# Designing a minibinder for a Croceimicrobium DUF721 protein

A phenylalanine on one target helix meets side chains from two binder helices at once. It belongs to a DUF721 domain-containing protein from Croceimicrobium, in a largely helical site that mixes nonpolar and charged residues.

Target sequence: MDRNNTFKLGDAIGAFLKGHQLEERFFEAILKADWRDLMGDKVADKTNDISLEKGCLILYMSSAPLRQQLRLKQSRMIDYLNQKIGRGREPIRKVLIR

Starting minibinder, 85 residues: SRERIKRRKVEVVAKLFYLRDILMSGDDDVSEEELREIYESIIRSMRELMDEIRMFLESSPNSERLRLLLRGLRSLVRAIEEVMQ

Predicted structure:
Amino acid sequence: MDRNNTFKLGDAIGAFLKGHQLEERFFEAILKADWRDLMGDKVADKTNDISLEKGCLILYMSSAPLRQQLRLKQSRMIDYLNQKIGRGREPIRKVLIR
Amino acid sequence: SRERIKRRKVEVVAKLFYLRDILMSGDDDVSEEELREIYESIIRSMRELMDEIRMFLESSPNSERLRLLLRGLRSLVRAIEEVMQ
Repeated sequence: MDRNNTFKLGDAIGAFLKGHQLEERFFEAILKADWRDLMGDKVADKTNDISLEKGCLILYMSSAPLRQQLRLKQSRMIDYLNQKIGRGREPIRKVLIR
Repeated sequence: SRERIKRRKVEVVAKLFYLRDILMSGDDDVSEEELREIYESIIRSMRELMDEIRMFLESSPNSERLRLLLRGLRSLVRAIEEVMQ
């Protein structure tokens, strides 16, 4: 198998996904679909909305104690989510909790 | 509709991630026949997405983002078909 031809197609796929922001919309969809399984019932019950914009995961939450708890663990949460859903990538670079 | 386009995008992206990982990592567990089936499955999904976008653009022609996506899909399908030859 020609390694150059493999890289060419692989690179074309990557450029296509990035150029059309398909990676971010895909990861956002996964986060929304799997949120309860990822974060547990207590967090999910208090999460009103999720969005992923330019690497920023925005969480809209209805519990002030839970918001504060998650803010204190932002770095761990980012690492955990990227490991679970990132497919070897790091789609989440920061979190805003509202 | 726009919801069908969203669902087809997720399907296409999942399959493209899978194919890219195989191509870039040299996964030895995937036979030549399995790889060909993956190519065919991805092309089918991409063509279905292209059809939905074309239909949407006939009634809503002002979406430049969807027009660019349609062009990108067409180009990528061509690239995959070339590798299959």

That phenylalanine is target Phe16, and the binder reaches it with helices 1 and 3. All structures and binding outcomes here are computed, and none was measured experimentally. Each candidate adds mutations to the running best binder, and they carry forward only if the candidate replaces it.

## 1. What do Leu23→His and Leu76→Tyr do to the starting design?

The candidate is predicted to bind far worse. Binder Leu23 had touched target Thr6 and Leu9, while binder Leu76 lay against target Ala12, Ile13 and Phe16. Polar rings may fit this mostly nonpolar surface poorly, but no reliable bound structure emerges to check.

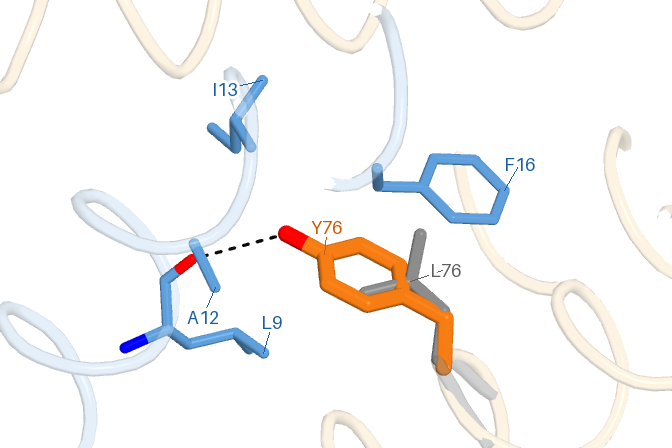
Leu76→Tyr beside target Leu9, Ala12, Ile13 and Phe16, with the old side chain gray, the new one orange and target residues blue. Dashes in these pictures mark polar contacts in a single prediction; the text goes by what most predictions agree on, which may be fewer bonds.

## 2. How do Val13→Asn and Arg20→His fare on helix 1?

Predicted binding is far worse. Valine had met target Leu17, Leu22 and Phe26, and arginine target Ile13 and Gly14. Burying an amide among nonpolar groups could be costly, though the binder's placement is too uncertain to tell.

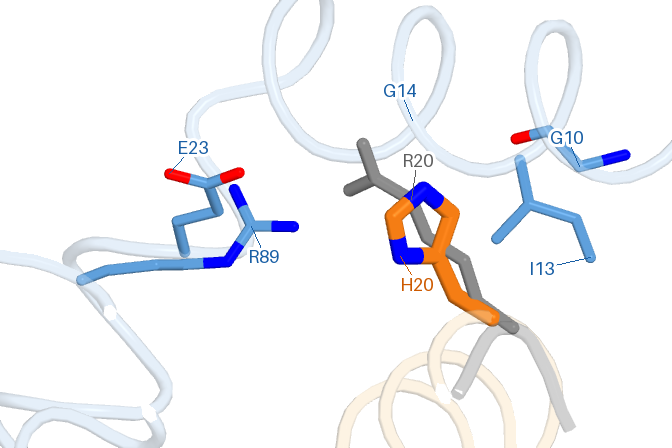
Arg20→His near target Gly10, Ile13, Gly14 and Arg89.

## 3. What follows from Ala14→Glu and Leu69→Ser?

This candidate is predicted to bind worse. Glutamate keeps alanine's contact with target Phe26. On helix 3, leucine had covered target Phe16 and His20, whereas serine only grazes the histidine, so lost nonpolar contact is a plausible cause.

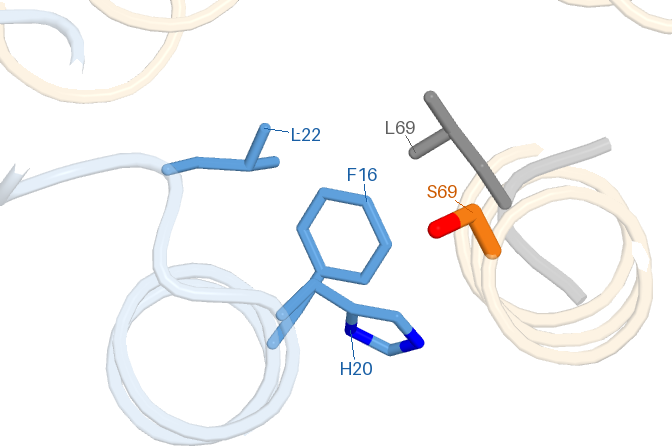
Leu69→Ser beside target Phe16, His20 and Leu22.

## 4. What happens with Val10→Phe and Val13→Thr?

The candidate is predicted to bind better and becomes the running best. Binder Val10 reached only target Ala29, while the ring adds target Phe26 and Ile30, probably burying more nonpolar surface. Threonine, shaped much like valine, keeps the same neighbours. Binder Arg20 also gains a hydrogen bond to the backbone of target Gly10. Neither mutation can be credited alone.

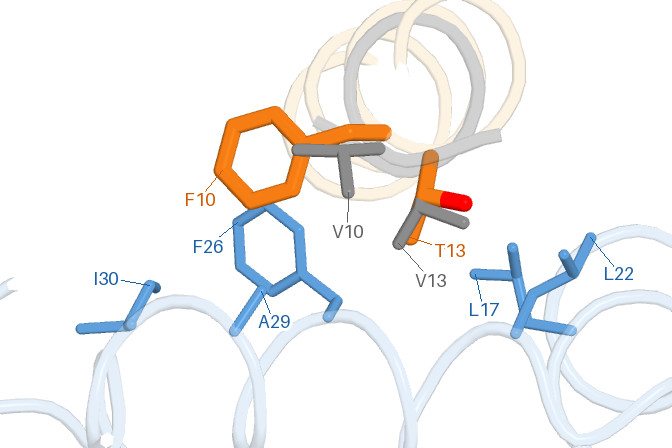
Val10→Phe and Val13→Thr among target Leu17, Leu22, Phe26, Ala29 and Ile30.

## 5. How do Phe10→Ser and Gly72→Phe compare?

They are predicted to make binding far worse, leaving no dependable complex. Serine removes the ring that covered target Phe26, Ala29 and Ile30. On helix 3, glycine only skimmed target Phe16 and His20, and a ring there might crowd them.

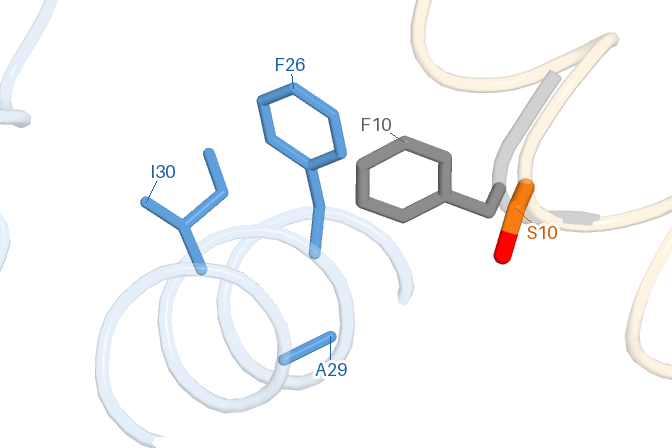
Phe10→Ser beside target Phe26, Ala29 and Ile30.

## 6. What do Leu73→Lys and Leu76→Ala do on helix 3?

The candidate is predicted to bind far worse. Both leucines had rested on target Phe16, the second also on target Ala12 and Ile13. The new contacts are uncertain, but adding charge and removing bulk probably spoils this hydrophobic cluster.

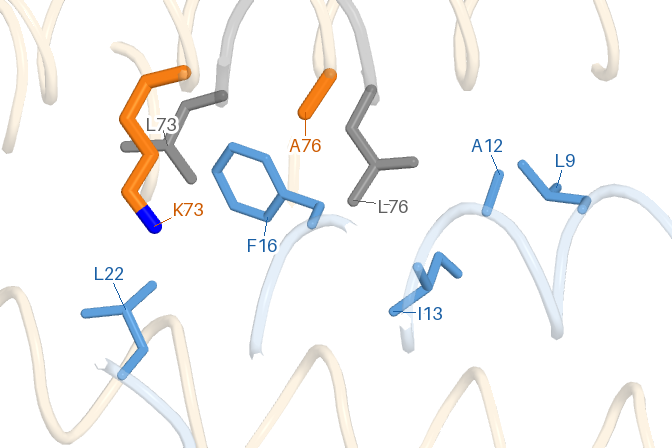
Leu73→Lys and Leu76→Ala near target Ala12, Ile13 and Phe16.

## 7. What comes of Thr13→Tyr with Ala14→Trp?

Far worse binding is predicted. Tyrosine keeps threonine's partners, and tryptophan extends from target Phe26 to Ile30. However, binder Phe10 loses target Ile30, and binder Lys9 loses target Leu22, suggesting that the large rings displace their neighbours.

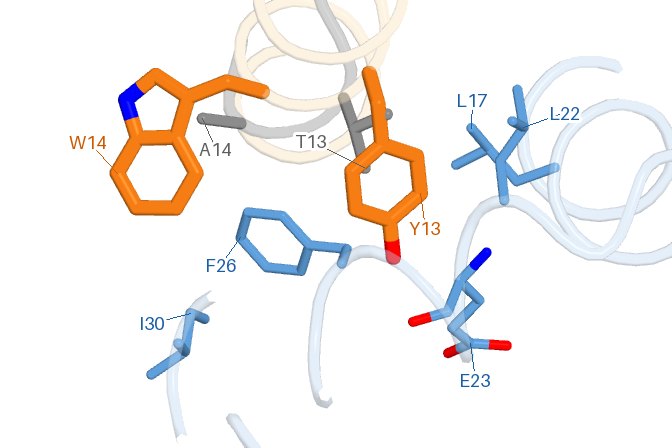
Thr13→Tyr and Ala14→Trp among target Leu17, Leu22, Phe26 and Ile30.

## 8. How does the binder respond to Phe17→Trp and Arg20→Phe?

It is predicted to bind worse. Tryptophan adds contact with target Arg87 and a hydrogen bond to target Glu23. Position 20 sheds a like charge near target Arg89 but loses its backbone hydrogen bond. These mixed changes do not clearly explain the result.

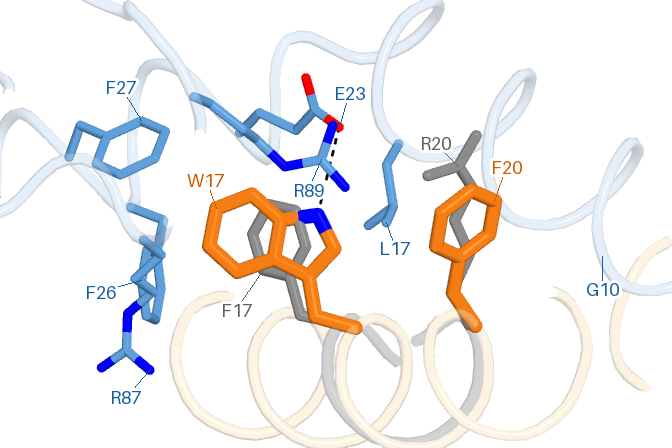
Phe17→Trp and Arg20→Phe near target Gly10, Glu23, Arg87 and Arg89.

## 9. What is the effect of Leu23→Ile and Leu69→Thr?

Predicted binding gets worse. Isoleucine trades target Thr6 for Gly10, and binder Arg20 loses its hydrogen bond. Threonine hardly reaches target Phe16 and His20, suggesting, as serine did, that position 69 needs leucine's length.

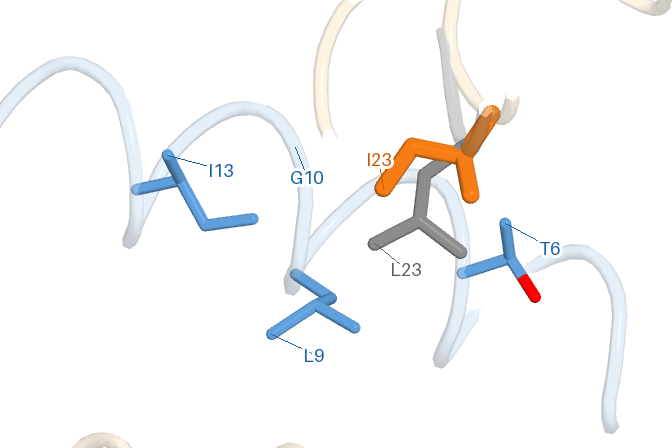
Leu23→Ile beside target Thr6, Leu9, Gly10 and Ile13.

## 10. What if Leu23→Thr accompanies Leu76→Tyr?

The candidate is predicted to bind far worse. Threonine lets go of target Leu9. Tyrosine hydrogen-bonds to that residue's backbone but gives up target Ala12 and Ile13, and binder Asp21 loses its salt bridge to target Arg89. The new bond apparently cannot repay these losses.

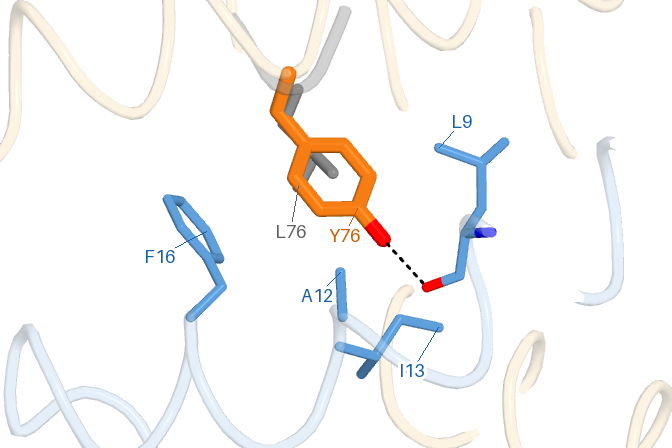
Leu76→Tyr among target Leu9, Ala12, Ile13 and Phe16.

## 11. Where do Lys9→Met and Thr13→Trp lead?

They lead to far worse predicted binding. Methionine drops lysine's contact with target Leu22, tryptophan exchanges target Leu17 for Phe16, and binder Phe17 loses target Phe27. Bulk at position 13 may again be unsettling helix 1.

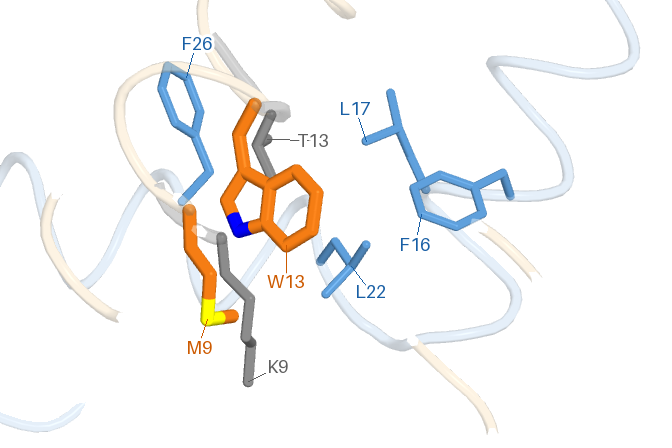
Lys9→Met and Thr13→Trp near target Phe16, Leu17, Leu22 and Phe26.

## 12. What about Thr13→Phe with Met84→Leu?

This candidate is also predicted to bind far worse. Position 84 makes no lasting target contact either way, so suspicion falls on the ring. It meets target Phe16 instead of Phe26, while binder Phe10 loses target Ile30, consistent with crowding.

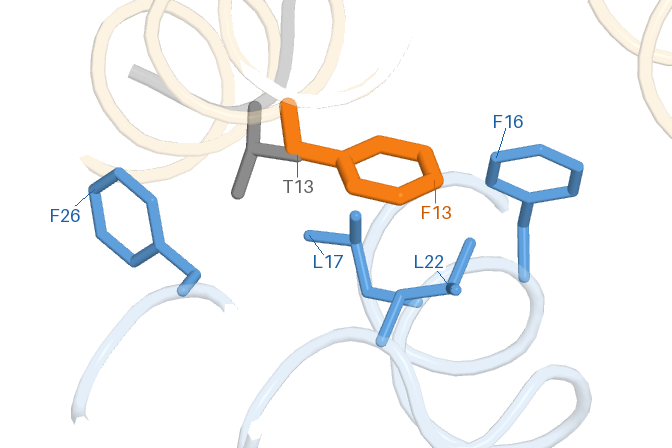
Thr13→Phe among target Phe16, Leu17, Leu22 and Phe26.

## 13. How do Phe17→Met and Arg20→Asn fare?

Better binding is predicted, and both mutations join the running best. Flexible methionine gives up target Leu17 but retains target Glu23, Phe26, Phe27 and Arg89. Asparagine stays against target Gly10 and Ile13 without arginine's hydrogen bond. Relieving repulsion from target Arg89 may help, but candidate 8 also removed that charge, so side-chain size probably matters too.

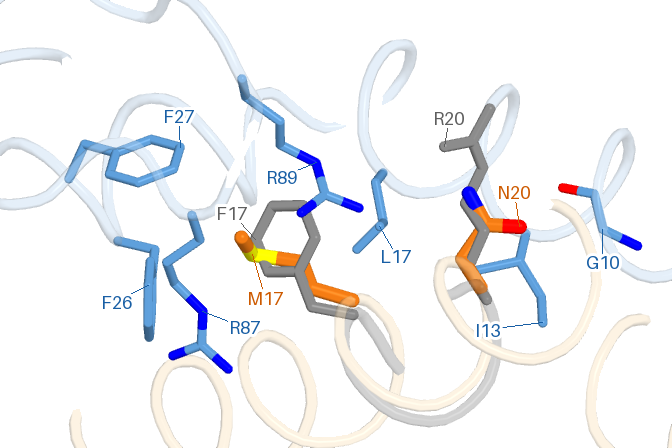
Phe17→Met and Arg20→Asn near target Gly10, Ile13, Phe26, Phe27 and Arg89.

## 14. What results from Leu16→Phe and Leu76→Phe?

The candidate is predicted to bind worse. Position 16 still meets target Ile13, Phe16 and Leu17, and position 76 adds target Leu9 to its partners. The contacts do not explain the decline, though rigid rings may fit less comfortably.

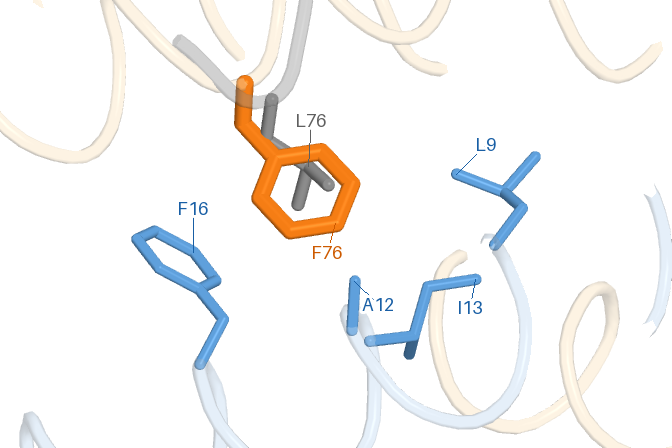
Leu76→Phe beside target Leu9, Ala12, Ile13 and Phe16.

## 15. What do Leu68→Arg and Val83→Asp do on helix 3?

Predicted binding is about the same, so the running best stands. Where leucine brushed target His20, arginine lies against it and hydrogen-bonds to the backbone of target Gly19. Aspartate keeps target Leu9 but loses target Met1. The effects may cancel, or both may be small.

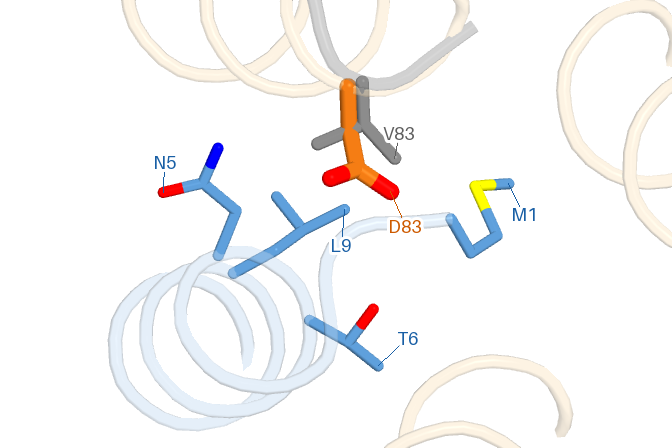
Val83→Asp near target Met1, Asn5, Thr6 and Leu9.

## 16. What happens with Met17→Lys and Leu73→Phe?

The candidate is predicted to bind far worse. Lysine forms a salt bridge with target Glu23 but abandons target Phe27 and Arg89, and binder Asp21 loses its own bridge. Position 73 still touches target Phe16, while binder Leu76 loses target Ala12. The new charge pair seemingly cannot replace the lost contacts.

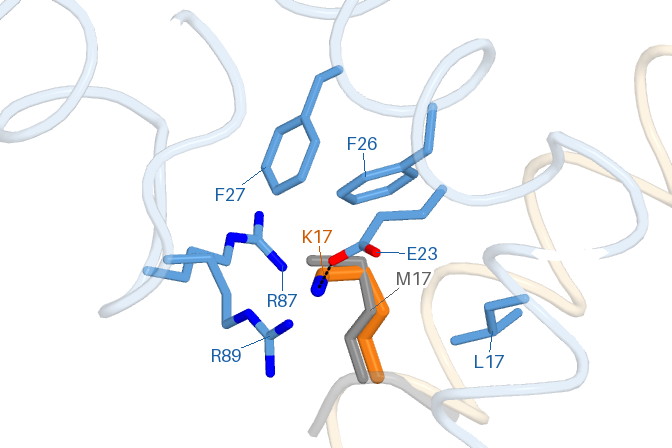
Met17→Lys among target Glu23, Phe26, Phe27 and Arg89.

## 17. How do Lys9→Glu and Arg71→Glu compare?

This candidate is predicted to bind better and takes over as the running best. Binder Glu9 keeps lysine's contact with target Leu22 and adds a salt bridge to target Arg25, although binder Arg65 now lies near that positive charge too. Position 71 has no stable target contact before or after, making the bridge the likelier, though unproven, cause.

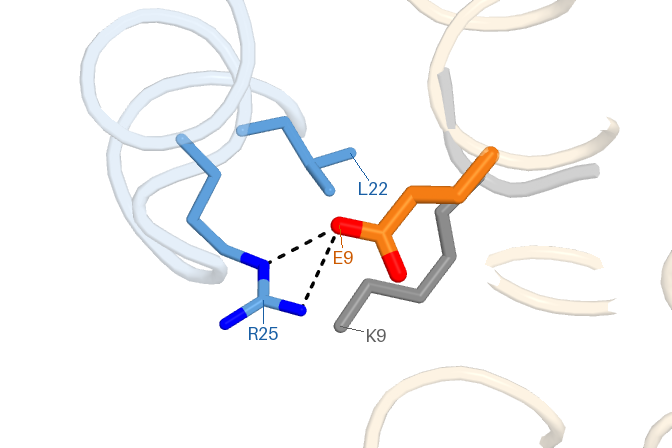
Lys9→Glu beside target Leu22 and Arg25.

## 18. What follows from Asn20→Lys and Leu23→Gln?

Predicted binding is essentially unchanged, and neither mutation is kept. Lysine extends from target Ile13 to Gly14, while glutamine keeps target Thr6 but loses target Leu9 and Gly10. In this pairing, a positive charge at 20 and a polar group at 23 appear tolerable.

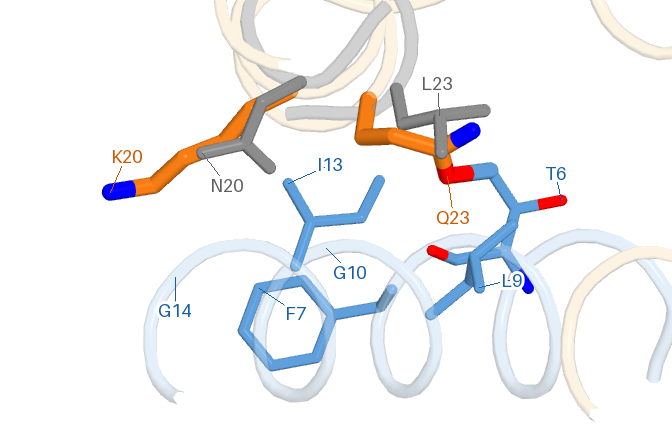
Asn20→Lys and Leu23→Gln near target Thr6, Leu9, Gly10, Ile13 and Gly14.

## What the target wants from a binder

The overall best is candidate 17, which carries Lys9→Glu, Val10→Phe, Val13→Thr, Phe17→Met, Arg20→Asn and Arg71→Glu. It is predicted to bind far better than the start, with a confidently modelled interface.

Final sequence: SRERIKRREFEVTAKLMYLNDILMSGDDDVSEEELREIYESIIRSMRELMDEIRMFLESSPNSERLRLLLEGLRSLVRAIEEVMQ

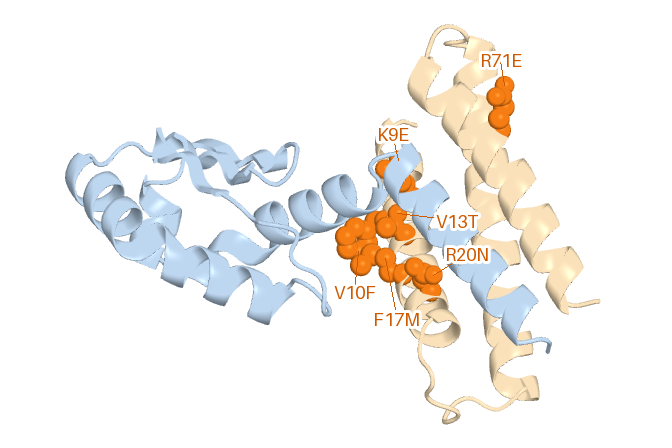
The whole final complex, with the target pale blue, the binder pale orange and side chains that differ from the start as orange spheres.

Because mutations came in pairs, preferences at single positions are inferences. On binder helix 1, the predictions favor an aromatic ring at 10 over target Phe26, Ala29 and Ile30, a small branched residue at 13, and methionine at 17 together with asparagine at 20. Acidic residues at 9 and 21 complement target Arg25 and Arg89.

Around target Ile13 and Phe16, the predictions favor keeping the binder's leucines at 16, 69, 73 and 76. They disfavor rings at 13 or 76, short polar residues at 10 or 69, and lysine at 17 or 73, and they generally favor preserving nonpolar fit over trading it for a hydrogen bond or salt bridge.